# Substitutions in a nanobody against a bacterial DUF465 protein

The starting design is a 119-residue nanobody (VHH) that sits against a mostly helical surface of a bacterial DUF465 domain-containing protein. All structures here are predicted, and every binding outcome is computed from them rather than measured.

Target: MQARRPCAGESHTGGNMTQEQHAREVLLEEDDEYRDLAEQHRALESRLAELLDHPYPSGAEQVEEATLKKRKLHIKDRMEHILRRRLTPRAEDGEPLLGR

Starting design: QLQLVESGGGLVQPGGSLRLSCEASGFDVEDEPMGWYRQAPGKQRELVAFITDDGGTAYADSVKGRFTISRDNAKNTVYLQMNSLRPEDTAIYYCAAIVDSDYRIGFYWGKGTPVTVSS

In silico complex, binder last:
């Protein structure tokens, strides 16, 4: 998990960890949907961080927070799905990843 | 493709009223949670009113009893009726949606409409 633990290490993690990091980097550069999802995930985290600074959140802010957390989970699930599709070999992939 | 366009802001005297409109395109307002936010100079943006996807509403304490959020699904528009306005309500008001559709998931904002409450 090099993206989550920037531990300086000469030791090379197994192929899955290195392959996942590379695939995410490629997706951010080449896949518009993945890039948009990453931007939206960052925006939701930014707003959630702002809400954490409110010592006495209003009823409206509590509903907002719950909604943002649900959307954040959906974004993470969608990004993970895209990543797993990228990591699964396809010999004759002529169809869009989303099954159009 | 997804857009939120606010209108209805302006200059008004204390005690007056304004109705802000947020016309949405790219999604149906009846399907997504939406809110009105405001940002005064030098302050953080704050949530003013929120409407859930099932139609529940909630408000900041500072505006309860004075402001009402509503929607008109036929016009794909969300409103903020602001009554008994005070100088403290002076801010840029933003419409936002928390969208979860087949194609888009995220937090989307309009460009804002300024409201000034002053003599």
């Amino acid at each position: 998990m090099q993206a989550r633990r920037p531990c300086a290490g000469e030791s090379h993690t197994g192929g899955n960890m290195t392959q996942e990091q590379h695939a995410r980097e490629v997706l951010l550069e080449e896949d518009d949907e993945y890039r948009d999802l990453a931007e939206q995930h960052r925006a939701l985290e930014s707003r959630l961080a702002e809400l954490l600074d409110h010592p006495y959140p209003s009823g409206a802010e509590q509903v907002e927070e719950a909604t943002l957390k649900k959307r954040k989970l959906h974004i993470k699930d969608r990004m993970e799905h895209i990543l797993r599709r990228r990591l699964t070999p396809r010999a004759e992939d002529g169809e869009p990843l989303l099954g159009r | 493709q997804l857009q939120l366009v606010e209108s209805g802001g302006g200059l008004v005297q204390p005690g007056g009223s304004l109705r802000l409109s947020c016309e949405a395109s790219g999604f149906d307002v009846e399907d997504e949670p939406m809110g009105w936010y405001r940002q005064a100079p030098g302050k953080q943006r704050e949530l003013v009113a929120f409407i859930t996807d099932d139609g529940g509403t909630a408000y900041a304490d500072s505006v309860k009893g004075r402001f009402t959020i509503s929607r008109d699904n036929a016009k794909n528009t969300v409103y903020l009726q602001m009554n008994s306005l005070r100088p403290e309500d002076t801010a840029i008001y933003y419409c936002a949606a928390i969208v979860d559709s087949d194609y888009r998931i995220g937090f989307y904002w309009g460009k804002g409409t300024p409201v000034t409450v002053s003599s």

Numbering runs sequentially along each chain and follows no antibody scheme. The binder's framework residues Y37 and L47 and CDR2 residues F50 and A58 lie over the target's A60 to E64 stretch. In CDR1, E32 forms a salt bridge with target R71 and P33 rests on target T67. CDR3 spans two helical stretches of the target, D36 to R47 and T67 to I75. Each step modifies the current lead, the best binder so far.

Step 1. It seems from the prediction that the F107L variant binds the target less strongly than the starting design. In CDR3, F107 lies against target L44, R47 and L68, and its backbone hydrogen-bonds to target Q40. The variant has no reliable pose, but leucine may be too small to cover that patch in this design.

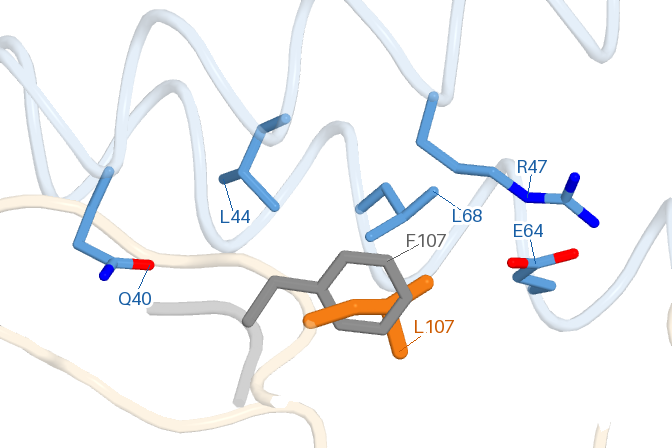
F107L laid onto the earlier design's pose, with the old side chain gray, the new one orange, and target Q40, L44, R47, E64 and L68 blue. In every panel, a dashed line is a polar contact in that particular model; the text counts only contacts that most of the models share.

Step 2. Predicted binding, given R104K, stays about level. The CDR3 arginine forms a salt bridge with target D36, which lysine only grazes. New contacts, binder P33 with target R71 and binder I105 with target L37, may offset the loss. The starting design remains the current lead.

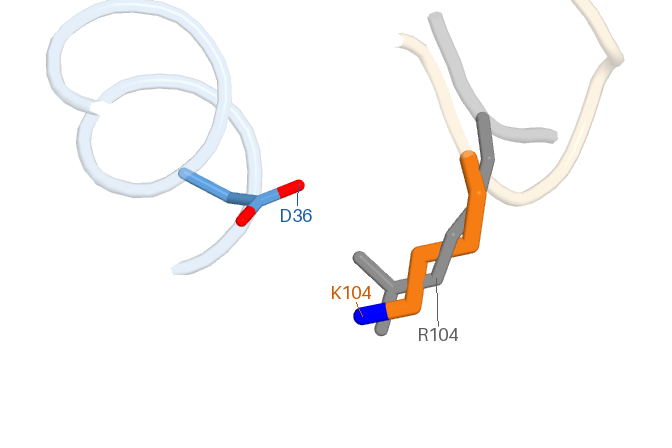
R104K beside target D36.

Step 3. If I98Y is made, binding is predicted to be better. In CDR3, I98 touches target T67, L68 and R71, with a backbone hydrogen bond to R71. Tyrosine keeps all this, reaches target L44 and E64, and hydrogen-bonds to E64. Binder V99 gains a backbone hydrogen bond to target R71, while binder F107 leaves target L68. A ring tipped with a hydroxyl plausibly suits a site where leucines adjoin a carboxylate. This variant becomes the current lead.

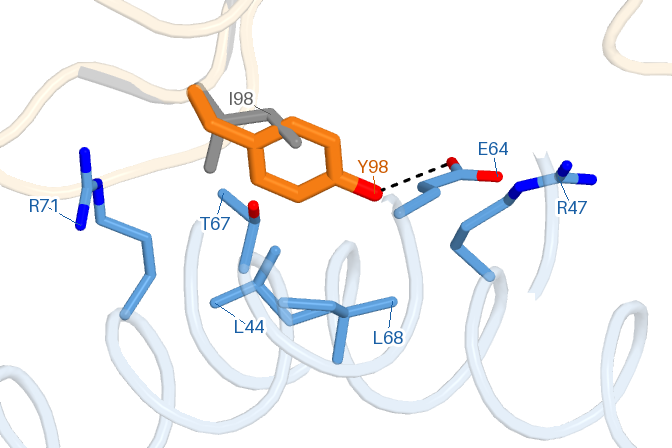
I98Y among target L44, R47, E64, T67, L68 and R71.

Step 4. Once Y108T is in the sequence, computed affinity is much lower. The CDR3 tyrosine rests on target Q40, whereas threonine finds no stable contact. Binder Y98 also loses its packing against target E64 and T67, so the ring at 108 may help position the rest of the loop.

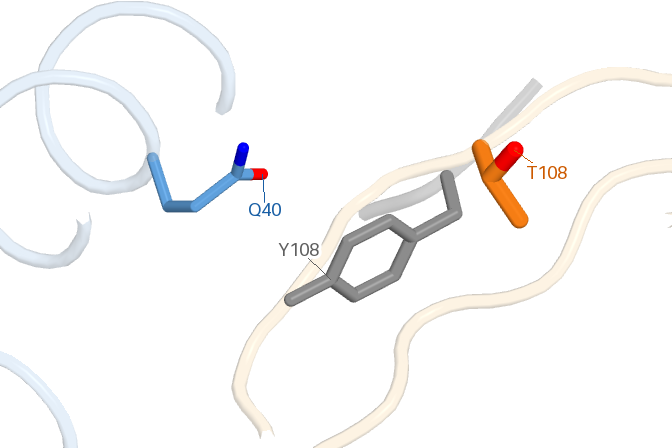
Y108T beside target Q40.

Step 5. With Y98V, the binder's modelled hold on the target loosens sharply. Valine still touches target T67, L68 and R71, but gives up L44, E64 and both of the position's hydrogen bonds. It appears too short to span the site, and the return of binder F107 to target L68 does not compensate.

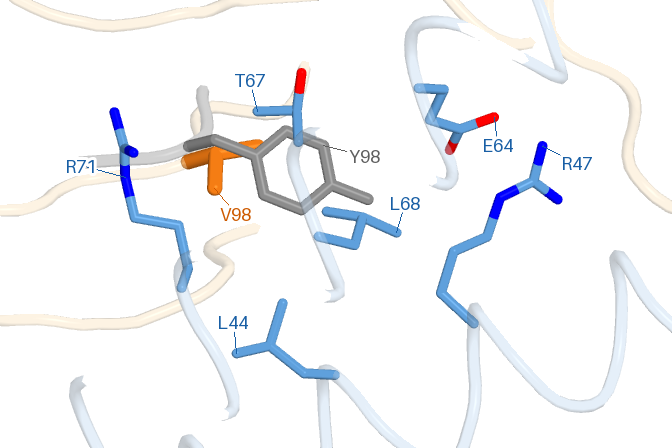
Y98V with target L44, E64, T67, L68 and R71.

Step 6. The D100E variant is predicted to bind far less strongly than the current lead. In CDR3, D100 lies against target R71 and H74, forming a salt bridge with the first and a hydrogen bond with the second. The variant cannot be placed with confidence. Since glutamate keeps the charge, the shorter reach of aspartate probably matters.

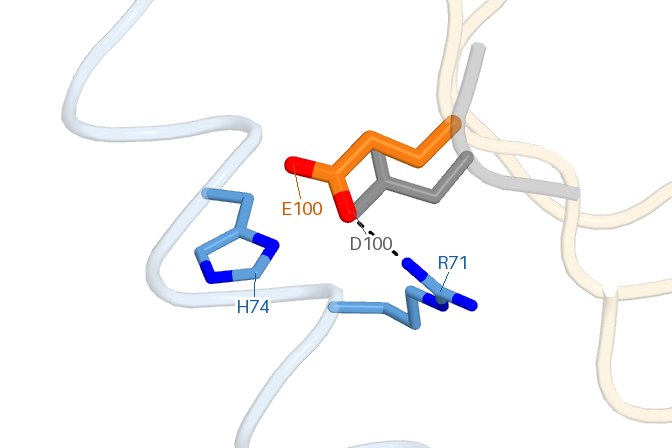
D100E beside target R71 and H74.

Step 7. Computed binding, given F107Y, drops. Tyrosine retains the backbone hydrogen bond to target Q40 and the contact with target L44, but both it and binder Y37 lose touch with target R47. A hydrogen bond between binder Q44 and target D53 also disappears. The added hydroxyl may be hard to accommodate here.

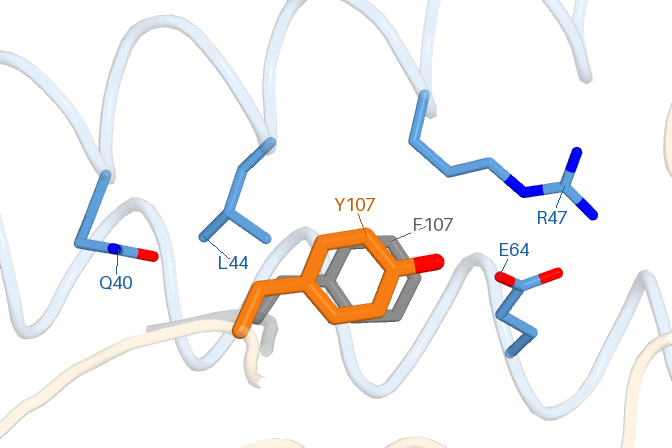
F107Y with target Q40, L44, R47 and E64.

Step 8. If Y98N is made, binding is expected to be much poorer. No dependable pose emerges to show the new contacts. A small polar amide is presumably a poor replacement for a ring that lies against target L44 and L68 while reaching E64.

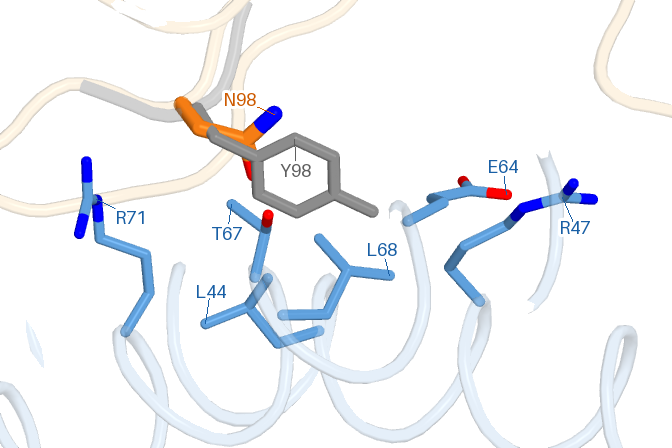
Y98N among target L44, E64, T67, L68 and R71.

Step 9. Once Y59N is in the sequence, predicted affinity is lower. This CDR2 tyrosine only brushes target S58 and A60, and asparagine is similarly peripheral, so the local contacts do not explain the result. The effect may be indirect, as binder Y37 loses its packing against target R47 and binder Y98 its packing against target R71.

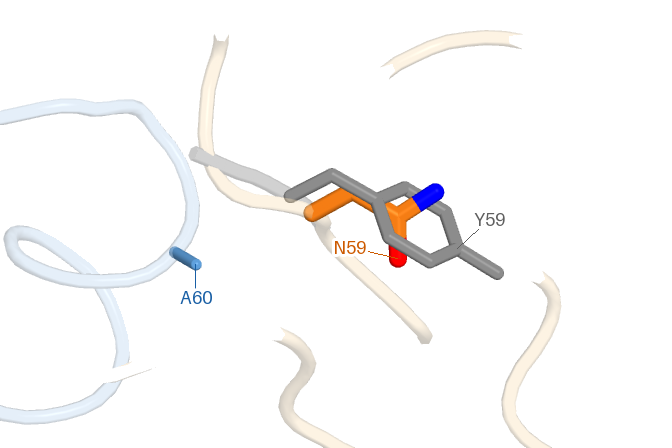
Y59N near target A60.

Step 10. With F107L, now alongside Y98, the binder's predicted hold tightens greatly. Leucine keeps the backbone hydrogen bond to target Q40 and the contact with L44, but loses R47. The bond from binder Q44 to target D53 goes too, so the contacts alone do not explain the gain. The same substitution is unfavorable in step 1, and only position 98 differs between the two cases. With tyrosine reaching target L44, a smaller residue at 107 may fit better than a second ring. I98Y/F107L becomes the current lead.

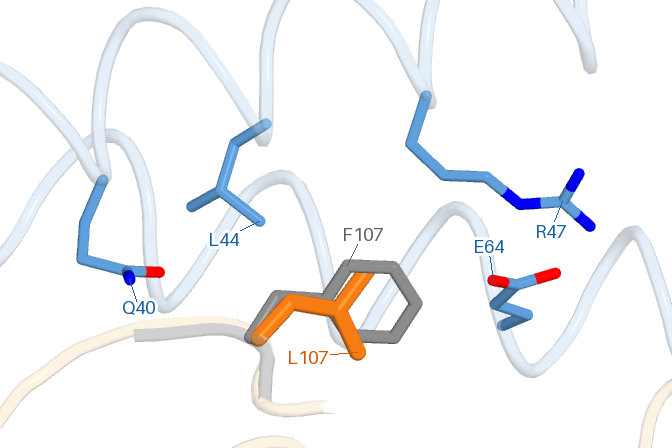
F107L with target Q40, L44, R47 and E64.

Step 11. In the model, the I105N variant binds far less strongly than the current lead. In CDR3, I105 nestles among target L37, R71, H74, I75 and R78. Asparagine makes only glancing contacts, and binder V99 loses its backbone hydrogen bond to target R71. Target L37 and I75 likely call for a nonpolar partner.

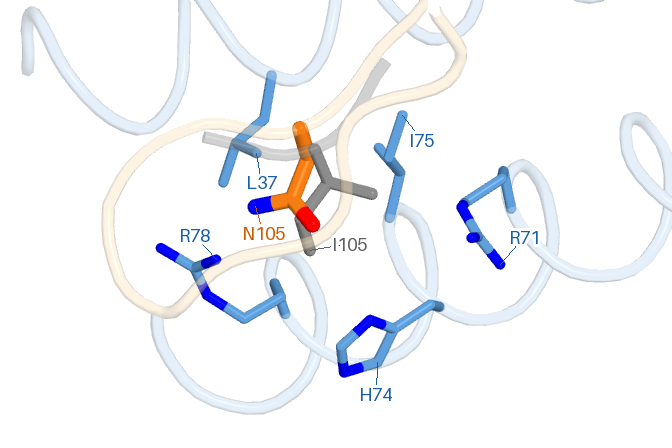
I105N among target L37, R71, H74, I75 and R78.

Step 12. Predicted binding, given G106H, drops steeply. This CDR3 glycine lies just within reach of target Q40 and I75, and the histidine variant has no trustworthy pose. There may be no room for a ring, or the loop may need a backbone shape that glycine adopts most easily.

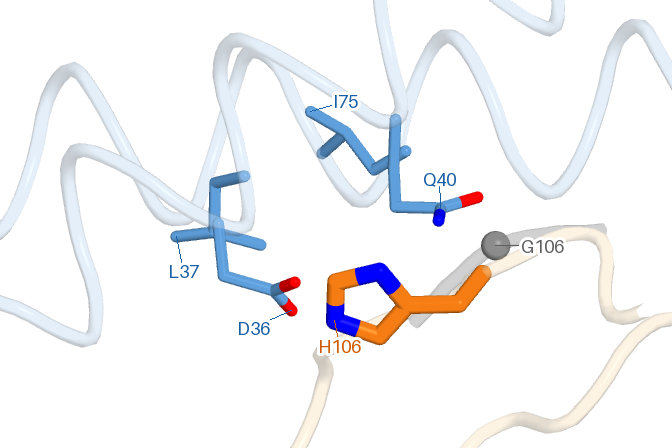
G106H laid onto the earlier design's pose, with target D36, L37, Q40 and I75.

Step 13. If D100T is made, computed binding is much poorer. The variant's placement is uncertain, but neutral threonine cannot reproduce aspartate's salt bridge to target R71. Together with step 6, this suggests that the site between target R71 and H74 depends on both charge and geometry.

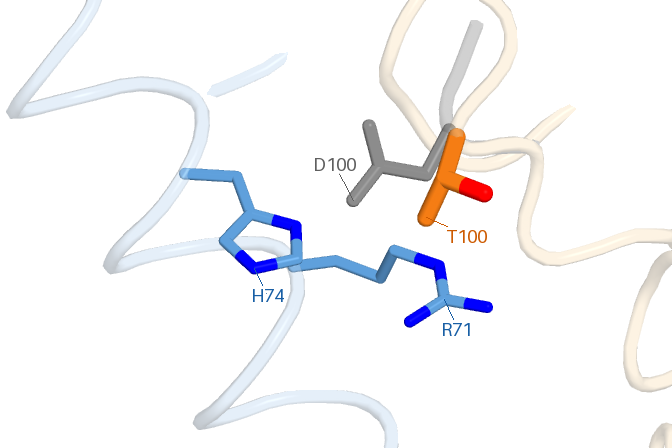
D100T beside target R71 and H74.

Step 14. Once Y98F is in the sequence, affinity is expected to be lower. Phenylalanine still meets target E64, T67 and L68 and keeps the backbone bond to R71. It loses the hydrogen bond to E64 and the packing against L44 and R71. Only the hydroxyl is removed, which suggests that this group both binds target E64 and helps seat the ring.

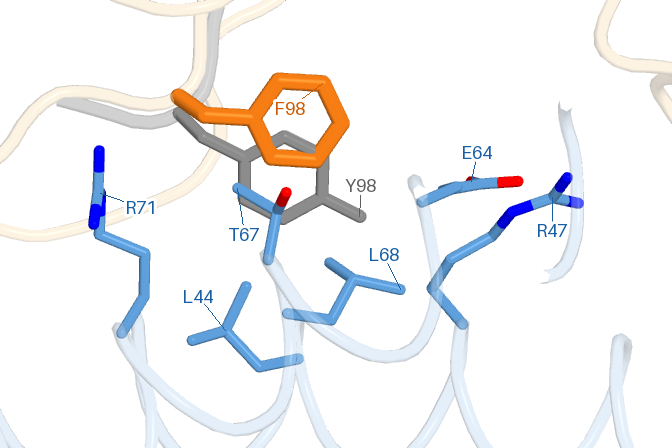
Y98F with target L44, E64, T67, L68 and R71.

Step 15. With Y98H, the modelled hold on the target loosens. Histidine keeps and loses the same contacts as phenylalanine. Although its ring can donate a hydrogen bond, it forms none with target E64, probably because it does not extend as far as tyrosine's hydroxyl.

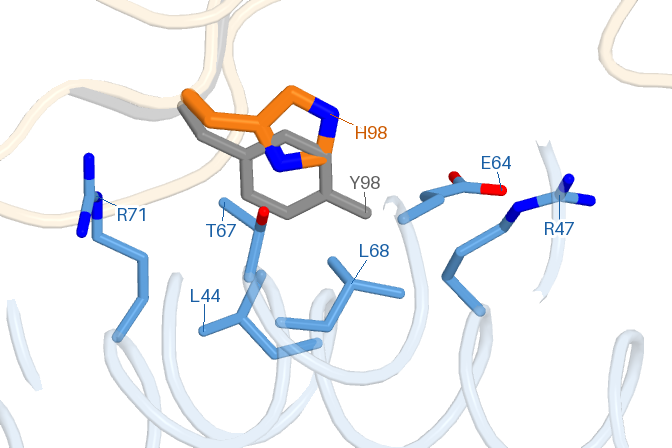
Y98H among target L44, E64, T67, L68 and R71.

Step 16. It seems from the prediction that the G106R variant binds much less strongly than the current lead. Arginine could in principle pair with nearby target D36 or E39, but the model settles on no convincing pose. As with histidine, crowding or strain in the loop is a plausible cause.

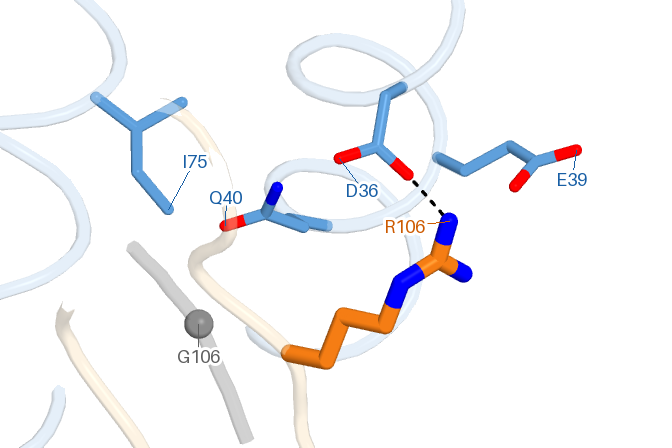
G106R near target D36, E39, Q40 and I75.

Step 17. Computed binding, given A58I, falls sharply. In CDR2, A58 sits against target A60, and the isoleucine variant cannot be positioned reliably. Two alanines let the chains approach closely, and a bulkier branched side chain may push them apart.

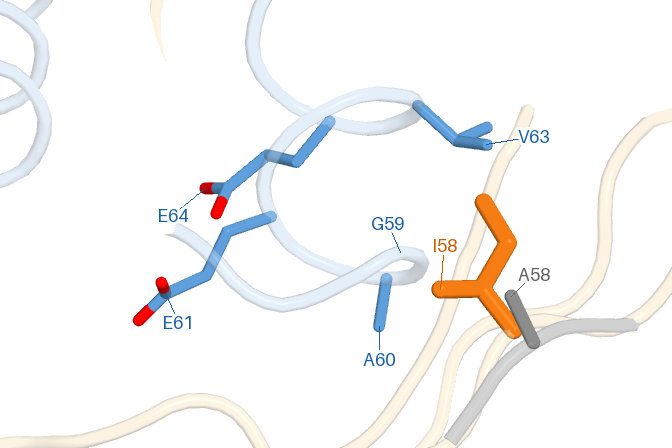
A58I laid onto the earlier design's pose, with target G59, A60, E61, V63 and E64.

Step 18. If D102G is made, binding is predicted to be poorer. In CDR3, D102 forms a backbone hydrogen bond with target R78, while glycine holds no lasting contact. Binder Y103 picks up target E33, but binder Y98 loses packing against target L44 and R71. Glycine's flexibility may let the loop shift.

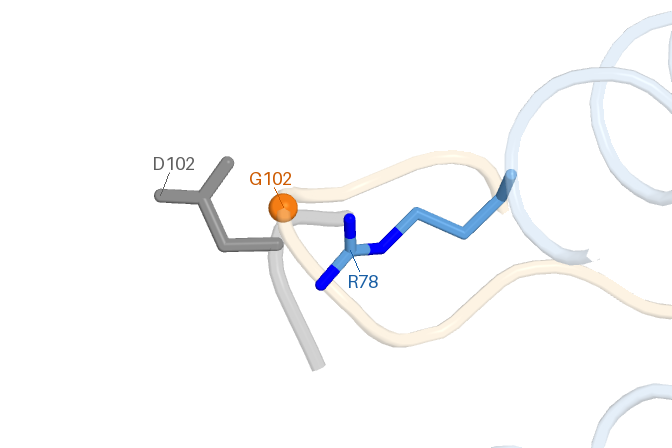
D102G beside target R78.

Step 19. Once Y98L is in the sequence, modelled affinity is lower. Leucine touches target T67, L68 and R71 and keeps the backbone bond to R71, much like the original isoleucine. It misses target L44 and E64, and binder F50 loses contact with target T67. Nonpolar bulk alone apparently supplies only part of what tyrosine offers.

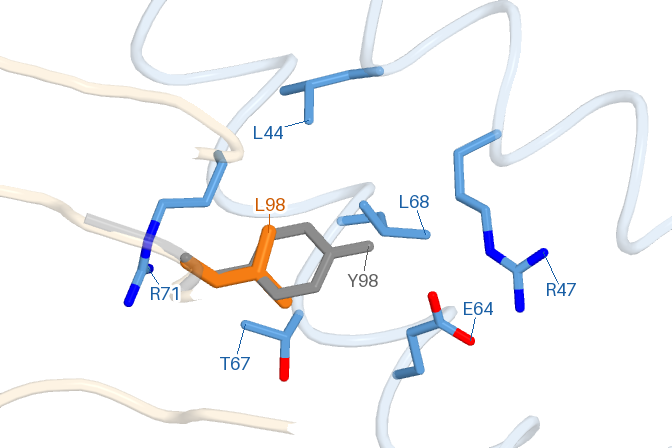
Y98L with target L44, E64, T67, L68 and R71.

The best design overall is I98Y/F107L. It is predicted to bind far more strongly than the starting design, and its interface is modelled with confidence.

Final design: QLQLVESGGGLVQPGGSLRLSCEASGFDVEDEPMGWYRQAPGKQRELVAFITDDGGTAYADSVKGRFTISRDNAKNTVYLQMNSLRPEDTAIYYCAAYVDSDYRIGLYWGKGTPVTVSS

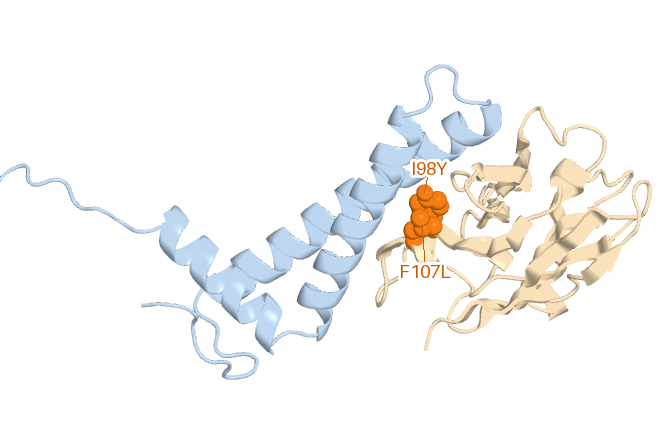
The whole final complex, with the target pale blue, the binder pale orange and the I98Y/F107L side chains as orange spheres.

Against this target, the predictions favor a binder that surrounds target R71, with salt bridges from E32 and D100 and backbone hydrogen bonds from positions 98 and 99. Binder Y37, L47 and F50 meet target E64 and its neighbors, though no substitutions test them. At binder position 98, tyrosine outperforms every alternative tried, apparently because it both covers target L44 and L68 and hydrogen-bonds to E64. Position 107 is best chosen together with it: leucine is favored beside Y98, but phenylalanine beside I98.

Elsewhere in the binder, the predictions favor aspartate at 100, nonpolar isoleucine at 105, tyrosines at 59 and 108, and the small residues A58 and G106, while position 104 accepts arginine or lysine. They argue against short side chains at 98 or 108, a longer or neutral one at 100, glycine at 102, a polar residue at 105, tyrosine at 107, and added bulk at 58 or 106.